# An antibody against a Marinobacter acetolactate synthase small subunit

The starting design is an antibody Fv, with heavy and light variable domains, set against the small subunit of acetolactate synthase isozyme 2 from Marinobacter. All structures and outcomes here are computed predictions of the interface, not measurements.

Target: MNQVIPSSTTTSNRHVLHCRMQSEPAGLERLCRVVRVRGFRIAGMSVESSGEHFDIALTLEGSRSISMLQSQLLKLHTVGEVVLGAQQARSVA

Starting design: VH: EVQLVESGGNLVQPGGSLRLSCEVSGFTISSYAMSWVRQAPGQGLEWLSIIKLGGLTFYAESVKDRFTISRPDSKNTLYLQMNSLRAEDTGTYFCARDYYYYDPELQVWGQGTTVTVSS VL: DIQMTQSPSSLSASVGDRVTITCQASQDIDYDINWYQQKPGKAPKLLIYGASNLATGVSSKFSGSGSGTHFTLTISSLQPEDIATYYCQQSVFNPLSFGGGTKVEIK

Modelled complex:
């Protein structure tokens, strides 16, 4: 896989996260800011509001530790759950 | 009327254990995040722990691995189990209903219960 | 974790004086700061939330300002009923954290 001719782009790691948080006015902005500051790009996002909660699915790209991002998202005061989905595009250990 | 009443504060020896209770009325406890905050005599406020919607918990480093926050279903009561107590755990312990962001007027505090850890 | 550095730790002022208390956050918390008043033997009372929003029933002599890492609480005209200890608190990341408090007295 790693050839003499490296691909024109570094292989992007792609992750799915599911997050549940209180539906407070600035909640999505705070969540997205943590994602950005921790070095991930949002490739997709869906939000479903149910009562006083947001249920959020994020498709993320980045080479940093996804479990580190999960722990940072859980520190947000209004976030109650962050679950990792299918892992993508990394060399199998 | 929304009320929080702490109880279980007592005199205890270093290394001992104590369980604090916070009985709530006027709301369903599982619908809110709930916190414990303490204050040593003559000192400032120290946030200790939270249990969030869905049951996620966080602890201040000073009490991590020694204290456990819980709120069993079917009871309208928040608990703080305190183990391996130290003299610096002496203080008044408040329970508080936390609030949703931009609705902080839902925040409610109890009046506190006093814990003394003496050698 | 986020530290909140509050100053001064105590102050003494005359009736009618304008009083200013400051808080510095160890990292950017946008507007996510609360201010509390605590009288001896009582639970804290919320005064200001979101840096500058007055809680219901709180006198308009209290005001808050700031964003990012630097915040102030102002009492426009100090009165005897304002003798208390005042605390800031960041409200965005767990573990939540309070400033060290400012004891306000009248002299």
């Amino acid at each position: 896989m790693n050839q003499v001719i490296p691909s024109s782009t570094t292989t992007s790691n792609r992750h799915v996260l599911h997050c549940r948080m209180q539906s407070e006015p600035a909640g999505l902005e705070r969540l997205c800011r943590v994602v950005r500051v921790r070095g991930f790009r949002i490739a997709g996002m869906s939000v479903e509001s149910s009562g006083e909660h947001f249920d959020i699915a994020l498709t993320l790209e980045g080479s940093r530790s996804i479990s580190m991002l999960q722990s940072q998202l859980l520190k947000l005061h209004t976030v109650g759950e962050v679950v990792l989905g299918a892992q993508q595009a990394r060399s199998v250990a | 009327e929304v009320q929080l009443v702490e109880s279980g504060g007592n005199l205890v020896q270093p290394g001992g254990s104590l369980r604090l209770s916070c009985e709530v009325s006027g709301f369903t406890i599982s619908s809110y995040a709930m916190s414990w905050v303490r204050q040593a005599p003559g000192q400032g406020l120290e946030w200790l722990s939270i249990i969030k919607l869905g049951g996620l918990t966080f602890y201040a480093e000073s009490v991590k691995d020694r204290f456990t926050i819980s709120r069993p279903d079917s009871k309208n009561t928040l608990y703080l189990q305190m183990n391996s107590l130290r003299a610096e755990d002496t203080g008044t312990y408040f329970c508080a209903r936390d609030y949703y962001y931009y609705d902080p007027e839902l925040q409610v505090w109890g009046q506190g219960t006093t814990v003394t850890v003496s050698s | 974790d986020i530290q909140m550095t509050q100053s001064p730790s105590s102050l003494s002022a005359s009736v009618g004086d304008r009083v200013t208390i400051t808080c510095q956050a160890s990292q950017d918390i946008d507007y996510d700061i609360n201010w509390y008043q605590q009288k001896p033997g009582k639970a804290p009372k919320l005064l200001i939330y979101g840096a500058s929003n007055l809680a219901t029933g709180v006198s308009s002599k209290f005001s808050g300002s700031g964003s990012g890492t630097h915040f102030t609480l102002t009492i426009s005209s100090l009165q005897p009923e304002d003798i208390a200890t005042y605390y800031c608190q960041q409200s965005v990341f767990n573990p939540l954290s309070f400033g060290g408090g400012t004891k306000v007295e009248i002299k």

Numbering runs sequentially along each chain. Binder residues are marked heavy or light; the rest are the target's.

Heavy Lys52 and light Val92 and Asn94 hydrogen-bond to the target backbone between Leu74 and Val79. Heavy Tyr100, Tyr101 and Tyr102 cover the Gln22–Pro25 stretch, while light Asp28 and Asp32 pair with helical Arg33 and Arg30. Each mutant is compared with the template, the best design so far.

## The heavy loops and the charged rim

Problem: Do heavy Lys52→Tyr, Tyr101→Val and Tyr102→Leu loosen the predicted hold?

Solution: Yes, the modelled hold weakens. In CDR-H2, Lys52 bonds to the backbone of target Leu74, Leu76 and Val79; tyrosine instead bonds to His77's backbone and rests on Gly80. In CDR-H3, heavy Val101 loses Arg30, and Leu102 shifts from Pro25 to Ser23 and Glu24. Any of these could contribute.

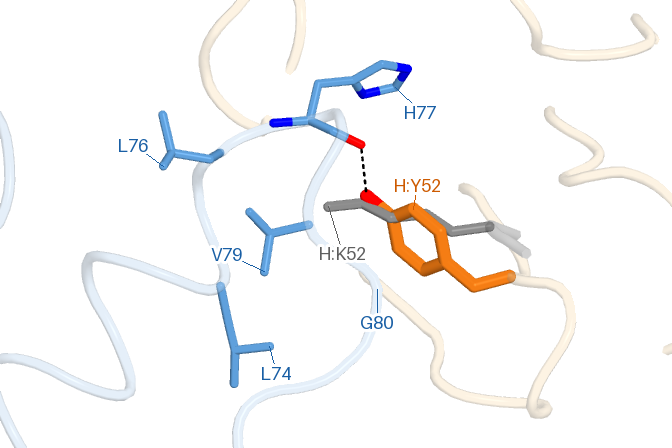
Heavy Lys52→Tyr beside target Leu74, Leu76, His77, Val79 and Gly80, with the old side chain gray, the new one orange and the target blue. Here and below, any dashes link polar atoms that lie close in one sampled model; the discussion ignores those that don't recur across predictions.

Problem: Are heavy Leu56→Arg and Asp98→Thr expected to increase affinity?

Solution: No, a decrease is expected. Heavy Arg56 gains a salt bridge to target Glu81 but gives up leucine's packing on Gly80. Heavy Thr98 still bonds to His77 without packing against it, and heavy Tyr100 leaves Glu52. The new bridge apparently cannot cover the losses.

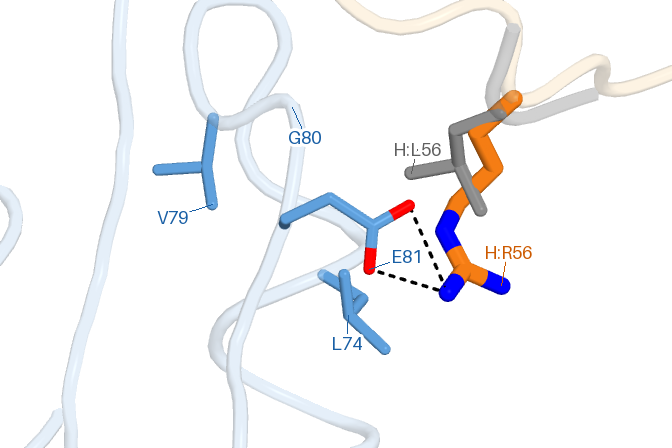
Heavy Leu56→Arg near target Leu74, Val79, Gly80 and Glu81.

Problem: Should heavy Phe58→Glu with light Asp28→Ser be avoided?

Solution: Yes, predicted binding drops. The heavy Phe58 ring lies against target Lys75, whereas glutamate finds no lasting partner. Neutral light Ser28 only grazes Arg33, losing the salt bridge. Either loss could matter.

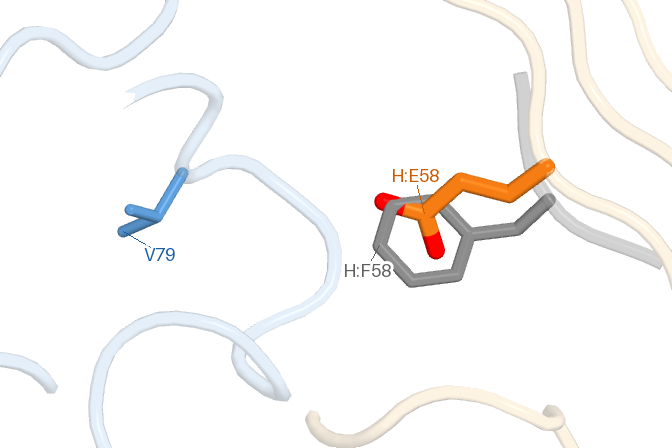
Heavy Phe58→Glu near target Val79, with the old binder overlaid on the new pose.

## Around target Glu52 and Arg30

Problem: Does heavy Leu106→Arg weaken the modelled grip?

Solution: No, the predicted grip is firmer. This CDR-H3 leucine makes no consistent contact, but the long, positive arginine reaches target Glu52. That salt bridge probably outweighs heavy Tyr100's lost packing there. This mutant becomes the template.

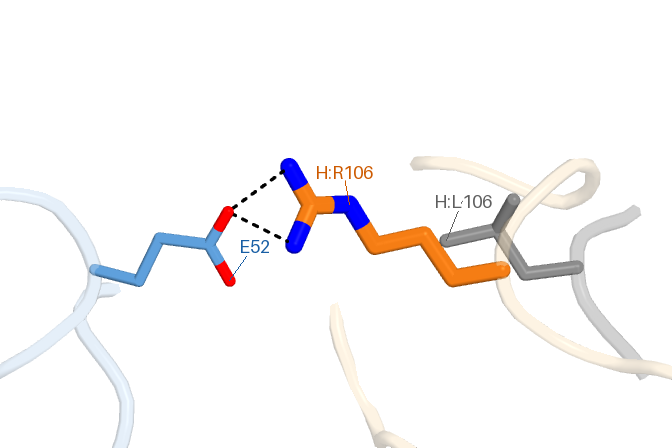
Heavy Leu106→Arg with target Glu52.

Problem: Is light Val92→Leu expected to raise affinity?

Solution: Yes, a rise is expected. The CDR-L3 backbone keeps its hydrogen bond to target His77, while the longer side chain adds packing on Arg30 and Leu76, probably filling space that valine leaves open. The mutation is carried forward.

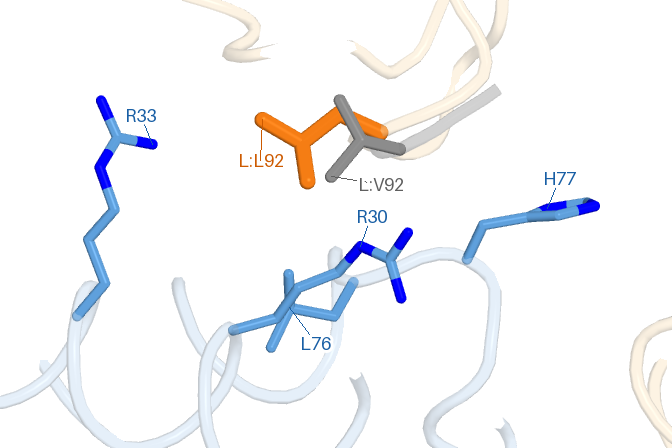
Light Val92→Leu among target Arg30, Arg33, Leu76 and His77.

Problem: Should heavy Phe58→Leu with light Asp32→Asn be avoided?

Solution: Yes, computed binding falls. Heavy Phe58 covers target Leu74 and Lys75, but leucine merely brushes Leu74, suggesting that the broad ring fits better. Light Asn32 also trades the Arg30 salt bridge for a hydrogen bond, so the cause remains uncertain.

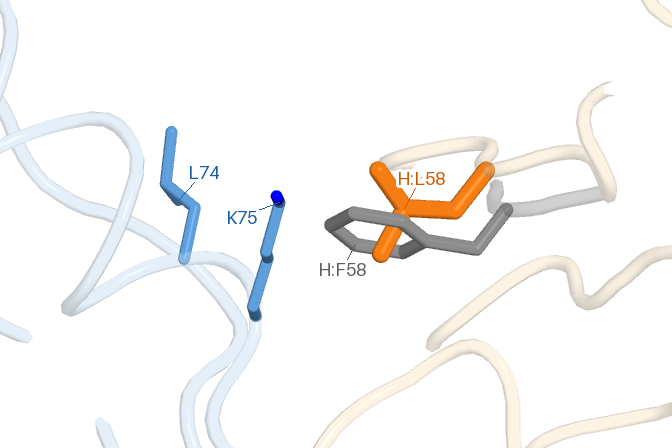
Heavy Phe58→Leu beside target Leu74 and Lys75.

## The His77 loop and its neighbours

Problem: Do heavy Tyr101→Thr, light Phe93→Tyr and light Leu96→Gln reduce the predicted hold?

Solution: Yes, the modelled hold is reduced. Heavy position 101 has no stable contact before or after. Light Tyr93 keeps target Lys75 and Leu76 but loses Val34, perhaps because its hydroxyl suits that nonpolar spot poorly. Light Gln96 replaces packing on His77 with a hydrogen bond, while heavy Asp98 loses its own bond there.

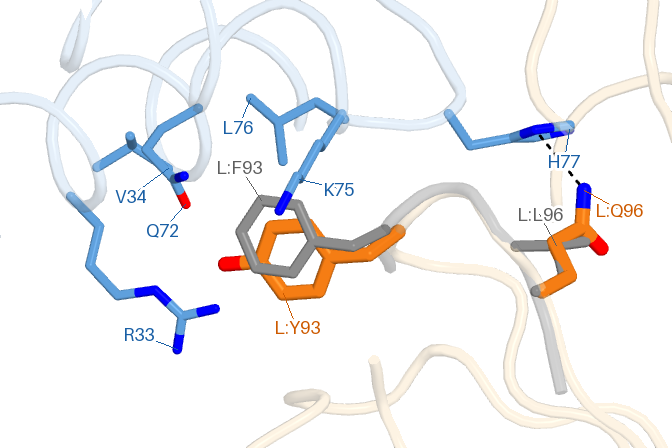
Light Phe93→Tyr and Leu96→Gln near target Arg33, Val34, Gln72, Lys75, Leu76 and His77.

Problem: Are heavy Lys52→Leu, heavy Tyr100→Phe and light Leu96→Val expected to improve affinity?

Solution: No, a large decrease is expected. Heavy Leu52 has no amino group to bond with the target backbone. Heavy Phe100, lacking the hydroxyl, loses both bonding and packing at Glu52. Light Val96 still packs on His77, so the heavy mutations are the likelier causes.

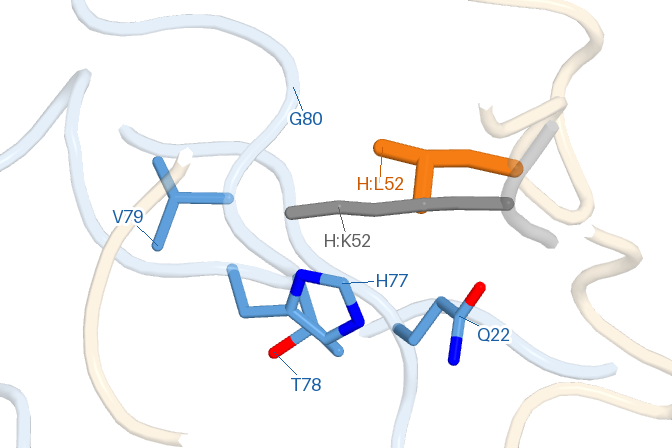
Heavy Lys52→Leu near target Gln22 and His77–Gly80, with the old binder overlaid on the new pose.

Problem: Should heavy Leu53→Asn, heavy Tyr99→Phe and light Phe93→Ser be avoided together?

Solution: Yes, predicted binding drops sharply. Heavy position 53 loses only glancing contacts, and position 99 loosens from target Gln22. Light Ser93 is too small to replace the ring's packing on Val34, Lys75 and Leu76, plausibly the main cost.

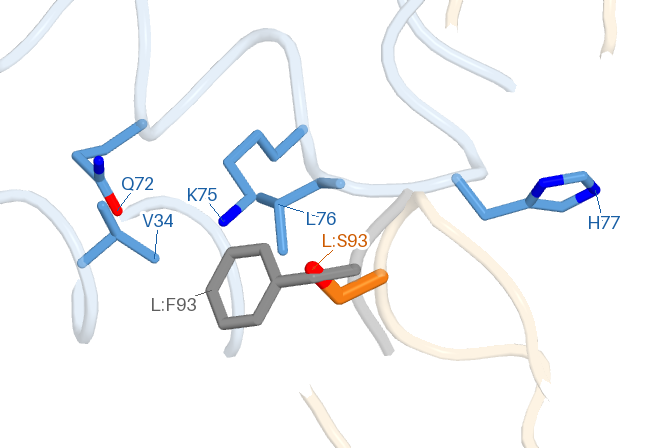
Light Phe93→Ser facing target Val34, Gln72, Lys75, Leu76 and His77.

## CDR-H2 and the target strands

Problem: Do heavy Gly54→Glu, heavy Gln107→Gly and light Asp32→Ala loosen the modelled hold?

Solution: No, the predicted hold tightens. Heavy Glu54 packs on target Gly80, where glycine offers nothing lasting, and heavy position 107 stays out of contact. Light Ala32 surrenders the Arg30 salt bridge, but light Asp30 takes it over. Heavy Tyr101 also settles on Pro25. The credit cannot be divided, and all three mutations enter the template.

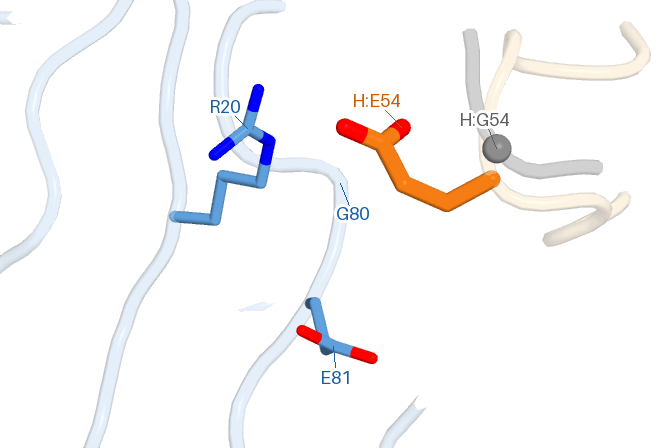
Heavy Gly54→Glu near target Arg20, Gly80 and Glu81.

Problem: Is heavy Lys52→Tyr alone expected to increase affinity?

Solution: No, a decrease is expected. Lysine now bonds to the backbone of target Leu76, His77 and Val79. Tyrosine keeps only the His77 bond, despite adding packing on His77 and Gly80. A flexible amine seems better suited to this cluster of backbone oxygens than a rigid ring.

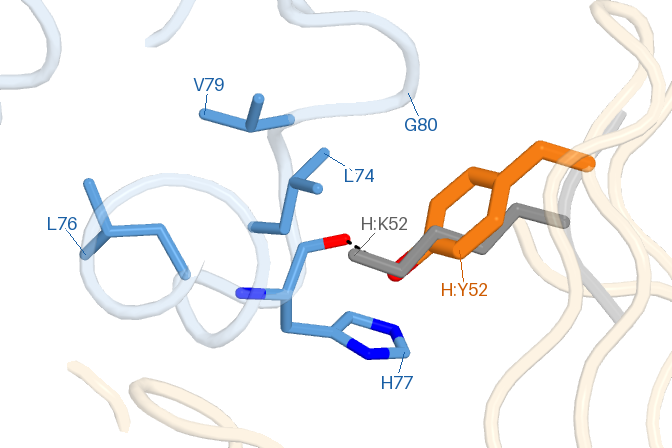
Heavy Lys52→Tyr beside target Leu74, Leu76, His77, Val79 and Gly80.

Problem: Should heavy Glu54→Ser be avoided?

Solution: Yes, computed binding falls steeply. The shorter serine hardly reaches target Gly80. Heavy Lys52 also loses His77, light Asp28 loses Arg33, and light Leu92 loses Leu76. Glutamate may steady the whole pose, since its local contact alone scarcely explains such a drop.

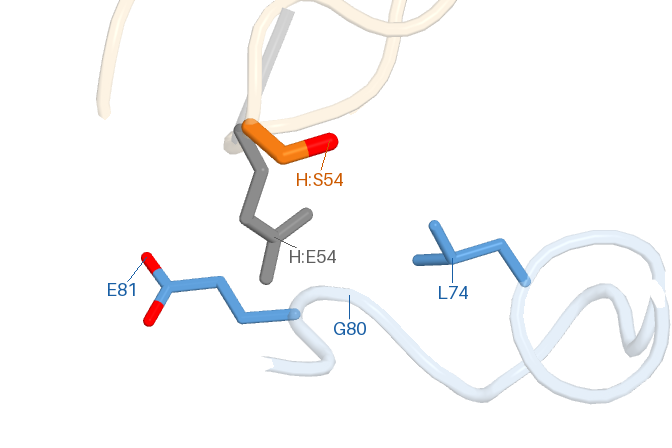
Heavy Glu54→Ser near target Leu74, Gly80 and Glu81, with the old binder overlaid on the new pose.

Problem: Do heavy Leu53→Asn and Tyr99→Arg reduce the predicted grip?

Solution: No, the modelled grip is about the same, and the template stays. Before and after, heavy position 53 only skims target His53, and position 99 skims Gln22. Such marginal contacts probably leave room for different chemistries.

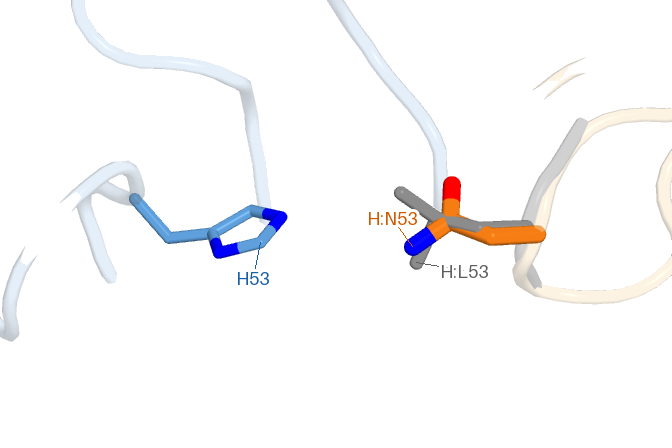
Heavy Leu53→Asn beside target His53.

## The Glu24–Arg30 face

Problem: Are light Ala32→Asn and Leu92→Gly expected to raise affinity?

Solution: No, a fall is expected. Light Asn32 adds hydrogen bonds to target Glu24 and Arg30. Light Gly92 keeps the backbone bond to His77 but has no side chain to cover Leu76, and light Phe93 slips off Val34. The lost packing may outweigh the polar gains.

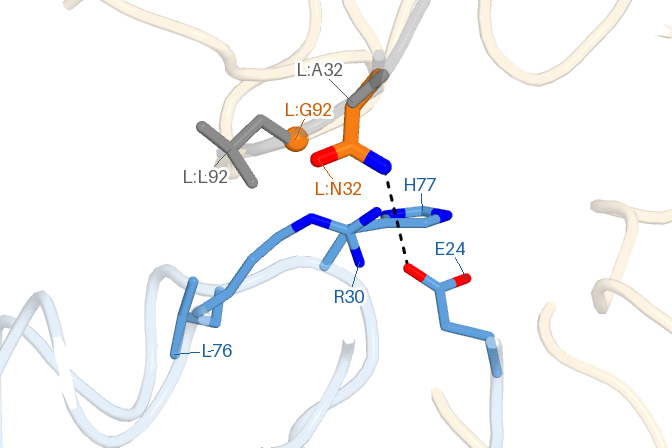
Light Leu92→Gly and Ala32→Asn among target Glu24, Arg30, Leu76 and His77.

Problem: Should heavy Asp98→Glu with Tyr101→Phe be avoided?

Solution: No, the pair boosts predicted binding and is kept. Heavy Glu98 loses the hydrogen bond to target His77, and heavy Phe101 keeps Pro25 but leaves Glu24. Heavy Arg106 regains its lapsed salt bridge to Glu52, which may help, but the mutated residues' own contacts do not explain the gain.

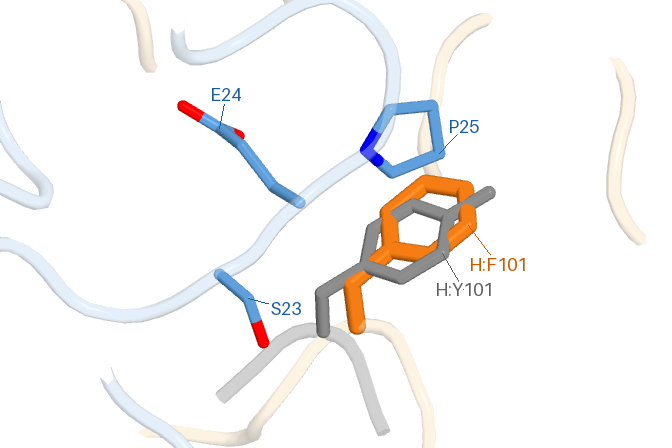
Heavy Tyr101→Phe beside target Ser23, Glu24 and Pro25.

## What this target wants

That last mutant is the best overall, with a confidently modelled interface and far better predicted binding than the start. It carries heavy Gly54→Glu, Asp98→Glu, Tyr101→Phe, Leu106→Arg and Gln107→Gly, plus light Asp32→Ala and Val92→Leu.

Final design: VH: EVQLVESGGNLVQPGGSLRLSCEVSGFTISSYAMSWVRQAPGQGLEWLSIIKLEGLTFYAESVKDRFTISRPDSKNTLYLQMNSLRAEDTGTYFCAREYYFYDPERGVWGQGTTVTVSS VL: DIQMTQSPSSLSASVGDRVTITCQASQDIDYAINWYQQKPGKAPKLLIYGASNLATGVSSKFSGSGSGTHFTLTISSLQPEDIATYYCQQSLFNPLSFGGGTKVEIK

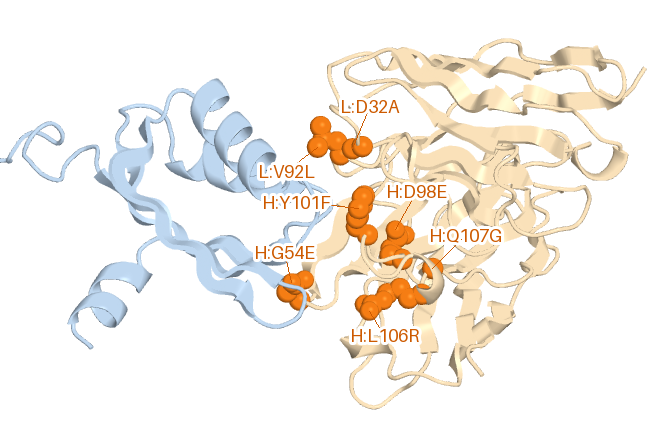
The final complex, target pale blue and binder pale orange, with side chains that differ from the start as orange spheres.

The predictions favor a binder centred on target Leu74–Gly80, with heavy Lys52 bonding to the backbone, heavy Glu54 against Gly80, and light Leu92 adding nonpolar bulk beside Arg30. Light Asn94 and Leu96 hold His77. Evidence from combined mutations also supports keeping heavy Leu56, heavy Phe58 and light Phe93 for packing, and aromatic rings at heavy 100–102 along target Gln22–Pro25.

Around the rim, they favor complementary charges: heavy Arg106 for target Glu52, and light Asp28 and Asp30 for Arg33 and Arg30. Heavy positions 53 and 99 appear more tolerant. The models argue against tyrosine at heavy 52, serine at heavy 54, and giving up established packing for a new polar contact.